# A minibinder for an Asp23/Gls24 family protein

Our target was the Asp23/Gls24 family envelope stress response protein from Erysipelothrix sp.

Target sequence: MAHEYFRSEASKLGSVHITYSVIEHIARIGIEEIEGFVVVDGSFRKGINATVEKGLTKIDIDIKVKYGFNADRIARQIQDRVVRDVRQMADVVVEKVNVNVLGFHFE

Starting binder sequence: DEEKEYKKKMMRKAIKVLQYLIEQIEELEESGDEEGEEEIEALIDFIASMKPKFKKLAEEIQELEKNQ

A model of the two together, with the target as the first chain:
């Protein structure tokens, strides 16, 4: 009880950023085993971004799909994996996972 | 079986997450900022919440290996 309340208070003051970063890292690790894409990390925008609006957690993931792989199938695998792993590791319910396919990745 | 492999995969992921959290704590300790102390406490609390779940997971994997 006290730990849950303290995290809520800390989330408002700064731990929200750390908590979001933890959620983003859980998601990044969780999708590593899925083949066929790369996460697109830019200089000004991370490839995985977790936000909370009105108590609802949303995760946006920017990817490029490798040649020979199906974007829709990969997106669904990513969504399923992220929801599951974040729930199990952090006890956070993810309302939505947006997979943004920015293009194709060539070797 | 597939249940055992799933639990092992989750354990490996949990270890990577734990390593990341420890690294973040070390970086914050080096900074010495007052806000860093509150963030360190929050990270420690999160690690504490993770450990019993993954200790139980390790025990479940070990029990499955005994039964197979």
């Amino acid at each position: 009880m006290a730990h849950e309340y303290f995290r809520s208070e800390a989330s408002k003051l700064g731990s929200v950023h750390i908590t979001y970063s933890v959620i983003e890292h859980i998601a990044r690790i969780g999708i590593e085993e899925i083949e066929g894409f790369v996460v697109v990390d830019g200089s000004f925008r991370k490839g995985i971004n977790a936000t909370v609006e009105k108590g609802l957690t949303k995760i946006d993931i920017d990817i490029k799909v490798k040649y020979g792989f199906n974007a829709d199938r990969i997106a669904r695998q990513i969504q399923d994996r992220v929801v599951r792993d974040v729930r199990q590791m952090a006890d956070v319910v993810v309302e939505k996972v947006n997979v943004n396919v920015l293009g194709f990745h060539f070797e | 079986d597939e249940e055992k492999e799933y639990k092992k995969k989750m354990m490996r992921k949990a270890i990577k997450v734990l390593q990341y959290l420890i690294e973040q704590i070390e970086e914050l300790e080096e900074s010495g900022d007052e806000e860093g102390e509150e963030e360190i406490e929050a990270l420690i609390d999160f690690i504490a919440s993770m450990k019993p779940k993954f200790k139980k997971l390790a025990e479940e994997i070990q029990e499955l290996e005994k039964n197979q």

Every structure and binding effect here was computed, and none was measured.

## Around the target's Ile18, His25 and Glu32

The first design made two swaps in the binder, Met11 to Leu and Glu39 to Met. Predicted binding improved, and this became the incumbent, the best design so far and the base for further swaps. Position 11, on helix 1, had no steady target contact with either side chain. Position 39, on helix 2, lay against the target's Ile18 before and after. Methionine plausibly suited that hydrophobic neighbour better than a charged glutamate, though neither swap was tested alone.

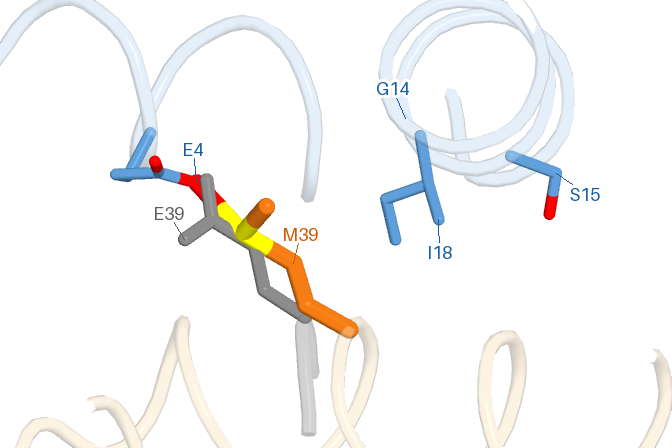
Binder Glu39 to Met near the target's Gly14, Ser15 and Ile18, with the old side chain gray, the new one orange and target residues blue. Dashes in these pictures mark polar contacts in a single prediction; the description keeps to bonds found in a majority of the models.

Next came binder Tyr20 to Trp. Predicted binding was stronger, and the swap was kept. Tyrosine had rested on the target's His25, while tryptophan covered Ser21 and Val22 as well. The broader ring probably buried more surface, enough to outweigh a hydrogen bond lost between binder Tyr6 and the target's Gln88.

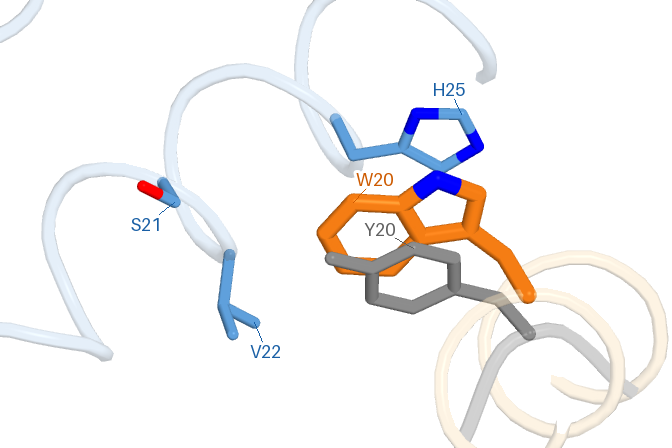
Binder Tyr20 to Trp beside the target's Ser21, Val22 and His25.

What about binder Lys16 to Glu? It reduced predicted binding, so the incumbent stayed. Both side chains leaned on the target's Ile29, but lysine formed a salt bridge with the target's Glu32, whereas glutamate put negative beside negative. Turning attraction into repulsion was the likely cost.

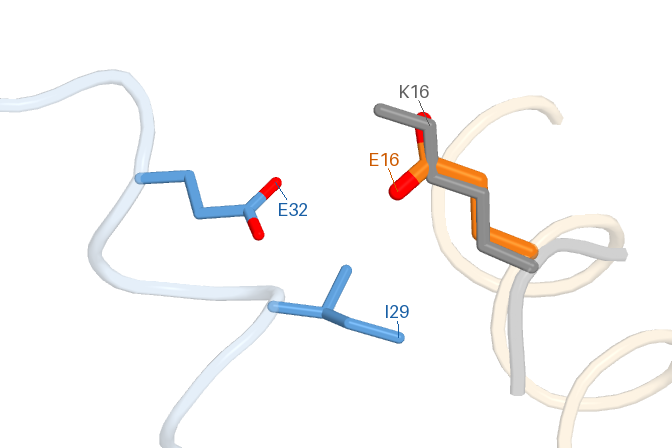
Binder Lys16 to Glu with the target's Ile29 and Glu32.

## Near the target's Met89 and Asp91

The next design paired binder Ala14 to Ser with Phe54 to Ile. Predicted binding improved, and both were carried forward. Position 14 only grazed the target's Met89 before and after. Phe54 had lain against that methionine, and isoleucine made no lasting target contact. These contacts did not explain the gain.

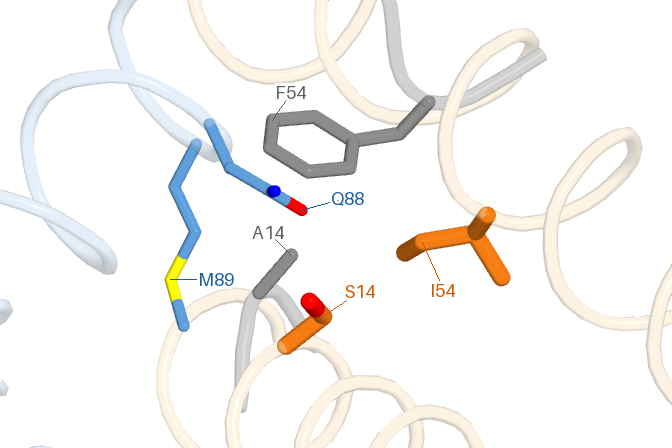
Binder Ala14 to Ser and Phe54 to Ile near the target's Gln88 and Met89.

With binder Ser49 to Asn, predicted binding was essentially unchanged, and the swap was dropped. Serine had no regular partner on the target, and asparagine found a hydrogen bond to its Asp91. Meanwhile, binder Lys53 lost its hydrogen bond to the backbone of the target's Met89, so gain and loss may have cancelled.

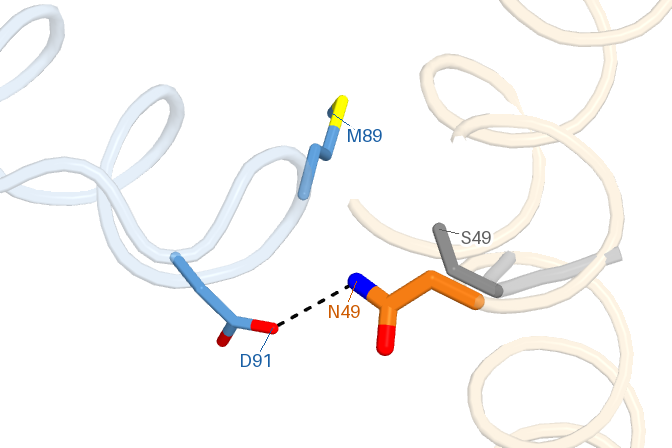
Binder Ser49 to Asn beside the target's Met89 and Asp91.

Then came binder Leu43 to Ala with Lys53 to Met. Predicted binding was weaker, and the incumbent stood. Alanine scarcely reached the target's Ile18, where leucine had packed, although binder Ala42 now met that residue. Methionine lay against the target's Met89 but gave up lysine's backbone hydrogen bond there and its salt bridge to Asp91. Either swap, or both, could have been responsible.

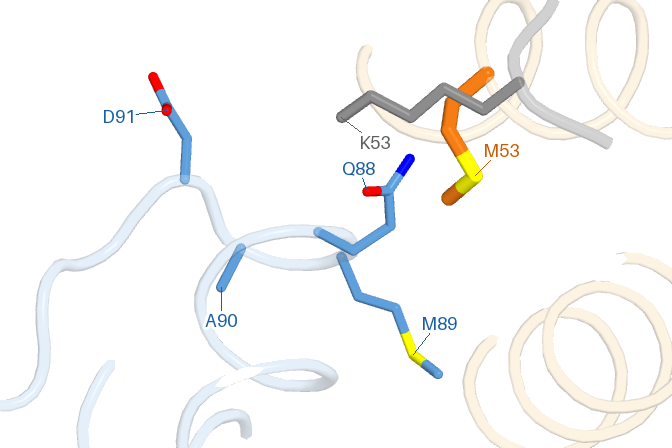
Binder Lys53 to Met with the target's Gln88, Met89, Ala90 and Asp91.

## The middle of the interface

One design combined binder Lys13 to Leu, Val17 to Ala, Glu38 to Lys and Phe46 to Gly. Predicted binding was greatly reduced, and it was discarded. The binder could not be placed reliably, so consider what the old residues had done on the target. Lys13 had formed salt bridges with Glu33 and Asp85, and Glu38 had only brushed Lys12 and Ser15. Val17 had nestled among Ile26, Ile29 and Met89, and Phe46 against Val22, Ile26 and Ala90. Removing charge pairing and hydrophobic bulk together was probably too much, and glycine may also have loosened helix 2.

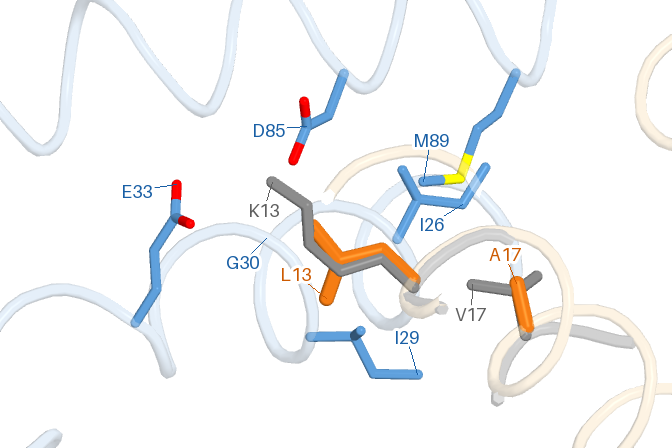
Binder Lys13 to Leu and Val17 to Ala, laid onto the incumbent's pose, with the target's Ile26, Ile29, Glu33, Asp85 and Met89.

Binder Trp20 to Ile together with Leu43 to Ile gave weaker predicted binding, and neither was kept. Ile20 held on to the target's His25 and reached Ile29, but left Ser21 and Val22. Ile43 lost leucine's contact with the target's Ile18 and merely skimmed Val22. Binder Phe46 did gain contact with the target's Met89. All the swapped side chains were hydrophobic, which suggested that size and shape mattered too.

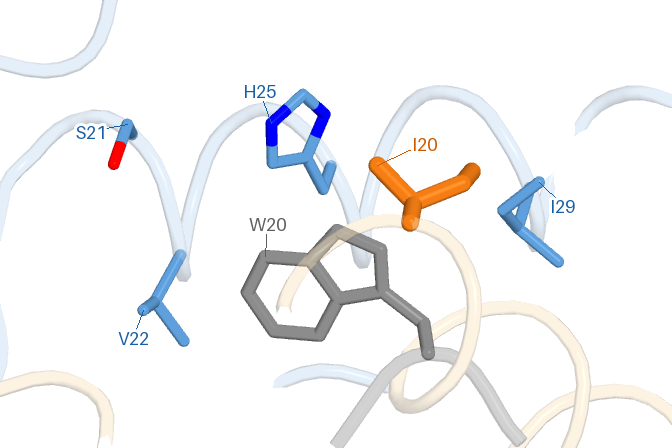
Binder Trp20 to Ile among the target's Ser21, Val22, His25 and Ile29.

Now take binder Lys13 to His, Lys16 to Asn, Glu38 to Asp and Lys53 to Val. Predicted binding was far weaker, leaving the incumbent in place. No trustworthy bound arrangement emerged. Glu38 had hardly touched the target, but each lysine had paired with its acids: Lys13 with Glu33 and Asp85, Lys16 with Glu32, and Lys53 with Asp91. None of their replacements carried a dependable positive charge, a likely reason for the collective loss.

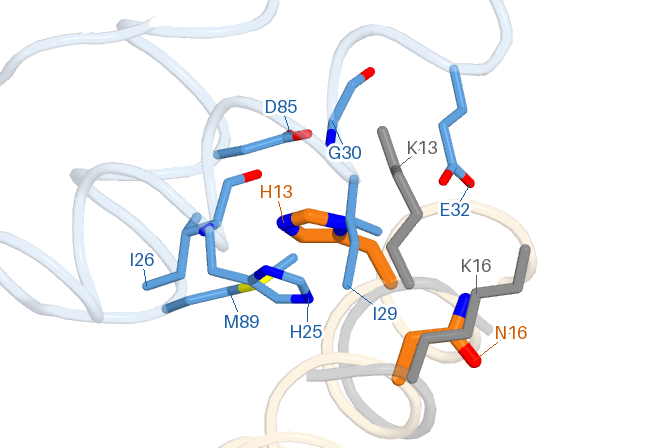
Binder Lys13 to His and Lys16 to Asn, laid onto the incumbent's pose, with the target's Ile29, Gly30, Glu32 and Asp85.

## Helix 1 and the target's Arg84

After binder Lys4 to Leu and Tyr6 to Phe, predicted binding was about the same, so the incumbent remained. Position 4 had no steady target contact in either form. Both rings at position 6 rested on the target's Arg84, suggesting that tyrosine's hydroxyl contributed little.

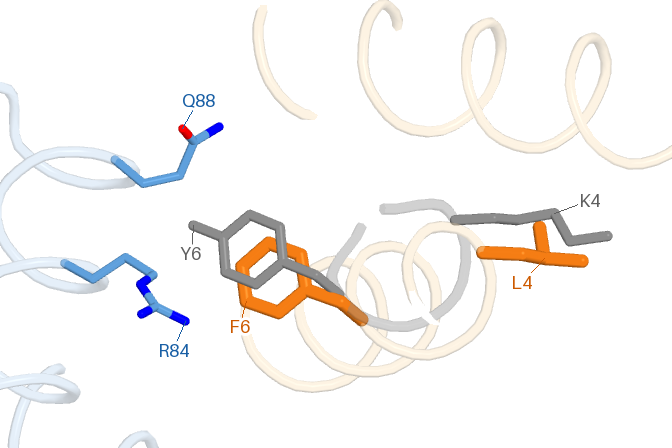
Binder Tyr6 to Phe and Lys4 to Leu, with the target's Arg84 and Gln88.

Another design carried binder Tyr6 to Trp, Lys9 to Tyr, Val17 to Met and Ala42 to Gln. It left predicted binding roughly unchanged and was not adopted. Trp6 touched the target's Gln88 as well as Arg84. Where Lys9 had grazed the target's Glu33, tyrosine hydrogen-bonded to Arg81, Asp85 and the backbone of Gly30. Met17 added the target's Val22 and His25 to valine's contacts, and Gln42 newly reached its His17.

But the binder also shifted. Its Arg12 gained a salt bridge to the target's Glu33. Its Lys13 gave up the target's Gly30 and Asp85 for Glu32 and the backbone of Ile29, and its Leu21 came off the target's Val22. Apparently one set of interactions had been traded for another of similar worth.

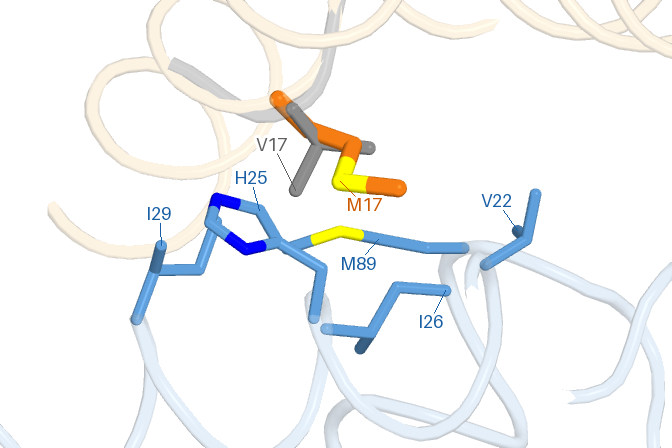
Binder Val17 to Met among the target's Val22, His25, Ile26, Ile29 and Met89.

## Along helix 2

Binder Leu21 to Phe, Met39 to Phe, Leu43 to Phe and Lys53 to Arg came together. Predicted binding was sharply reduced, and the incumbent held. On the target, Leu21 had contacted Val22, Met39 had covered Gly14 and Ile18, Leu43 had also met Ile18, and Lys53 had engaged Asp91 and the Met89 backbone. The new design had no reliable placement. Perhaps the rigid rings crowded surfaces that suited slimmer side chains, though arginine could have contributed too.

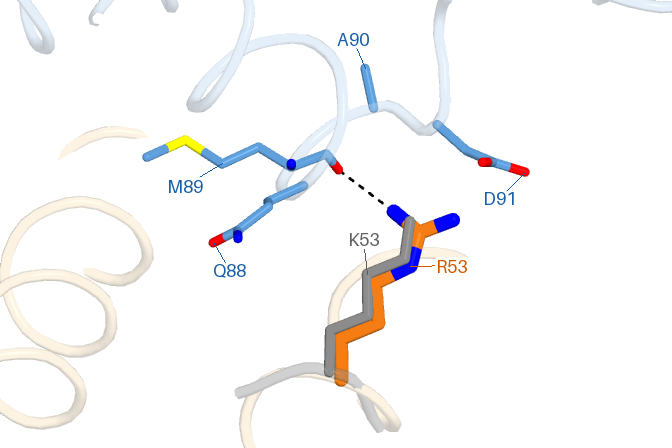
Binder Lys53 to Arg near the target's Gln88, Met89, Ala90 and Asp91.

Binder Glu38 to Val, on its own, left predicted binding about where it was and was not kept. Glutamate had brushed the target's Lys12 and Ser15, and valine brushed only Ser15. There seemed to be little to lose.

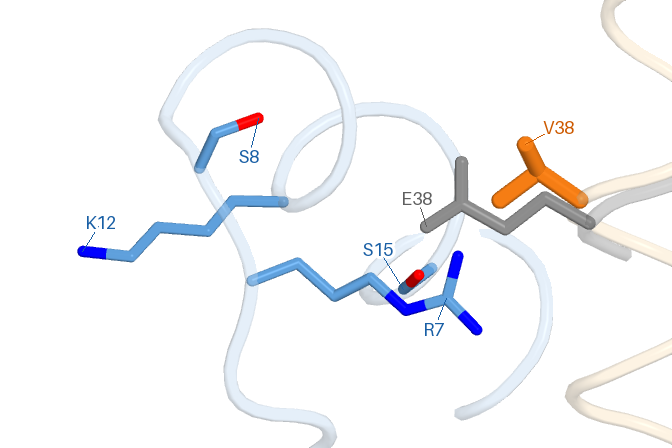
Binder Glu38 to Val with the target's Arg7, Ser8, Lys12 and Ser15.

And binder Glu38 to Asp? Predicted binding was again essentially unchanged, and the incumbent stayed. The shorter acid made no persistent target contact, another sign that glutamate's glancing touches mattered little.

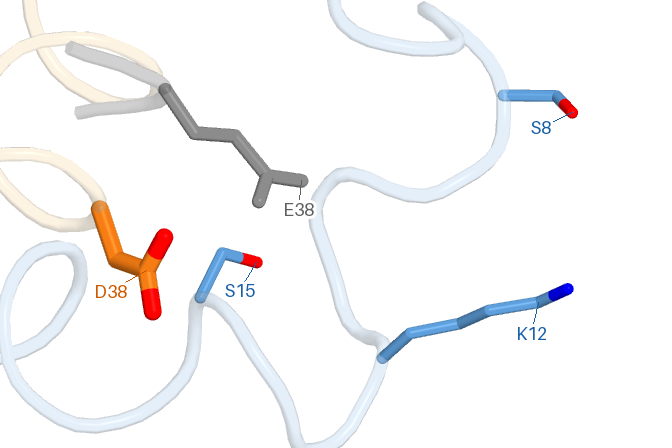
Binder Glu38 to Asp with the target's Ser8, Lys12 and Ser15.

Binder Glu38 to Asp then appeared alongside Lys9 to Ser, Ala42 to Val and Met50 to Leu. Predicted binding was stronger, making this the incumbent. Val42 settled against the target's Ser15 and Ile18, where alanine had made no steady contact. Leu50 packed against the target's Met89, which methionine had only grazed. Ser9 turned a faint touch on the target's Glu33 into a hydrogen bond, and Asp38 hydrogen-bonded to the target's Ser11.

Elsewhere, binder Arg12 took over the salt bridge to the target's Glu33 from binder Lys13, and binder Phe46 reached the target's Thr19. Since Asp38 alone had made no clear difference, the gain presumably needed at least one of its companions, perhaps through closer packing along helix 2.

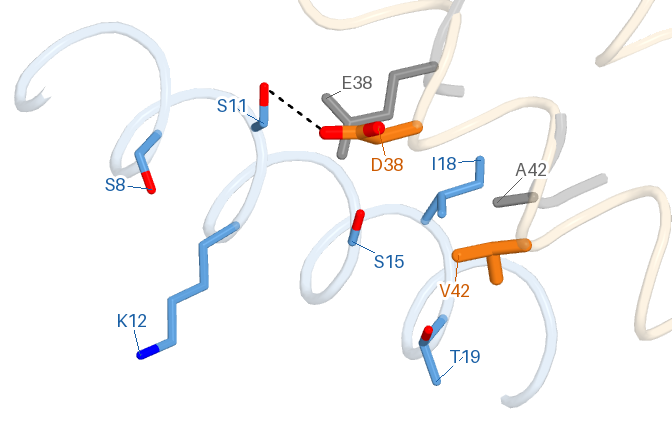
Binder Glu38 to Asp and Ala42 to Val beside the target's Ser11, Ser15, Ile18 and Thr19.

## The rim of the interface

Binder Glu41 to Ala with Lys51 to Gly produced no appreciable change in predicted binding, and neither was retained. These positions lacked steady target contacts before and after, which probably explained the indifference.

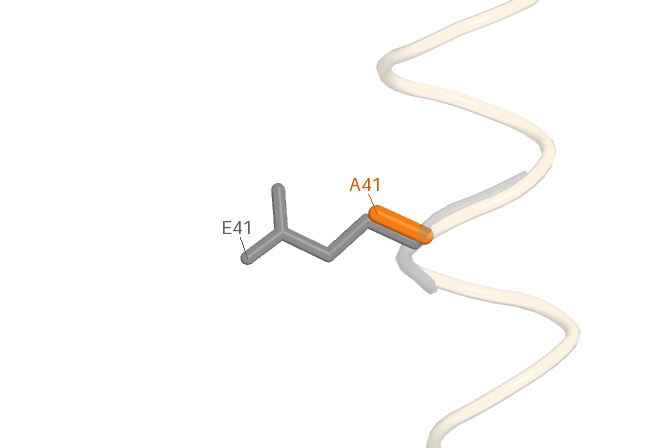
Binder Glu41 to Ala, with no target residue close enough to be drawn.

For binder Tyr6 to Phe with Lys8 to Gln, predicted binding was about the same, and the incumbent remained. Phenylalanine preserved the ring's contact with the target's Arg84, while neither residue at position 8 engaged the target.

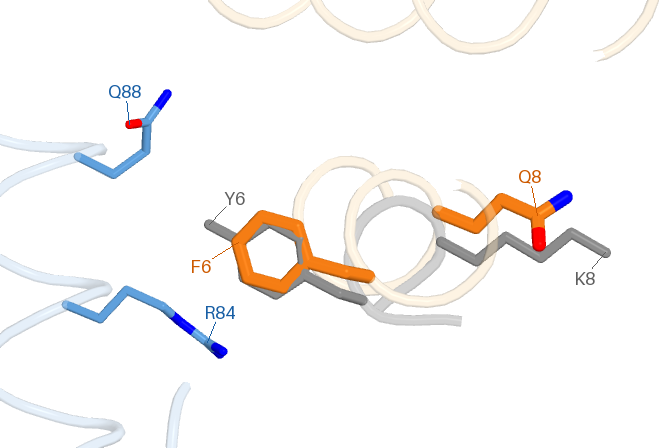
Binder Tyr6 to Phe and Lys8 to Gln, with the target's Arg84 and Gln88.

Pairing binder Tyr6 to Phe with Glu41 to Ala also left predicted binding effectively unchanged, and the pair was set aside. The ring still lay on the target's Arg84, and position 41 still had no target partner. Binder Met10 lost contact with the target's Met89, at no evident cost.

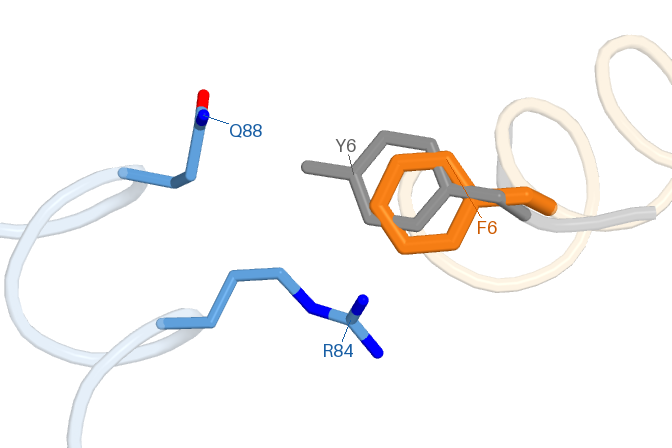
Binder Tyr6 to Phe beside the target's Arg84 and Gln88.

## The whole interface

The best design overall carried Lys9 to Ser, Met11 to Leu, Ala14 to Ser, Tyr20 to Trp, Glu38 to Asp, Glu39 to Met, Ala42 to Val, Met50 to Leu and Phe54 to Ile. Its predicted binding was far stronger than the starting binder's, and its interface was modelled with confidence.

Final binder sequence: DEEKEYKKSMLRKSIKVLQWLIEQIEELEESGDEEGEDMIEVLIDFIASLKPKIKKLAEEIQELEKNQ

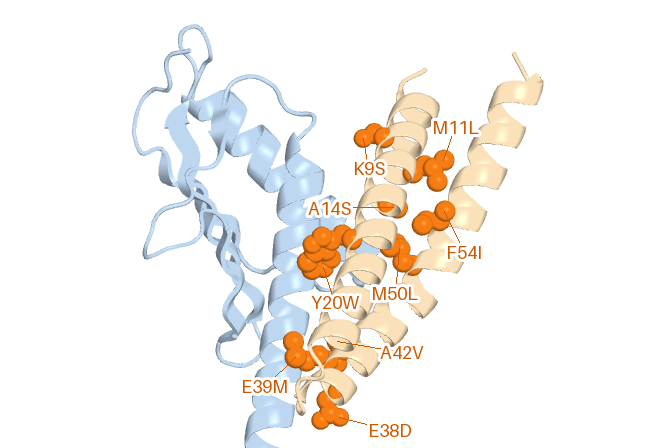
The whole final complex, with the target pale blue, the binder pale orange and side chains that differ from the start as orange spheres.

So what did this target want? The predictions favored well-fitted hydrophobic side chains over its Ile18, Val22, Ile26, Ile29 and Met89. The binder supplied Val17 and Leu21 from helix 1, and Met39, Val42, Leu43, Phe46 and Leu50 from helix 2, although these were only changed in groups. The clearest individual preference was for a broad tryptophan ring at binder position 20, across the target's Ser21, Val22 and His25.

They also favored positive charges facing the target's acids: binder Arg12, Lys13, Lys16 and Lys53 opposite Glu33, Asp85, Glu32 and Asp91, respectively, with only Lys16 tested alone. Short polar residues at binder positions 9 and 38 supplied hydrogen bonds, and position 6 accepted different aromatic rings against the target's Arg84.

The predictions argued against an acid at binder position 16, and against designs that stripped several interface lysines, shrank the central hydrophobic residues or brought in several phenylalanines at once. Every design that replaced binder Leu43 or Lys53 had weaker predicted binding, always with other swaps present, so keeping both was the cautious reading.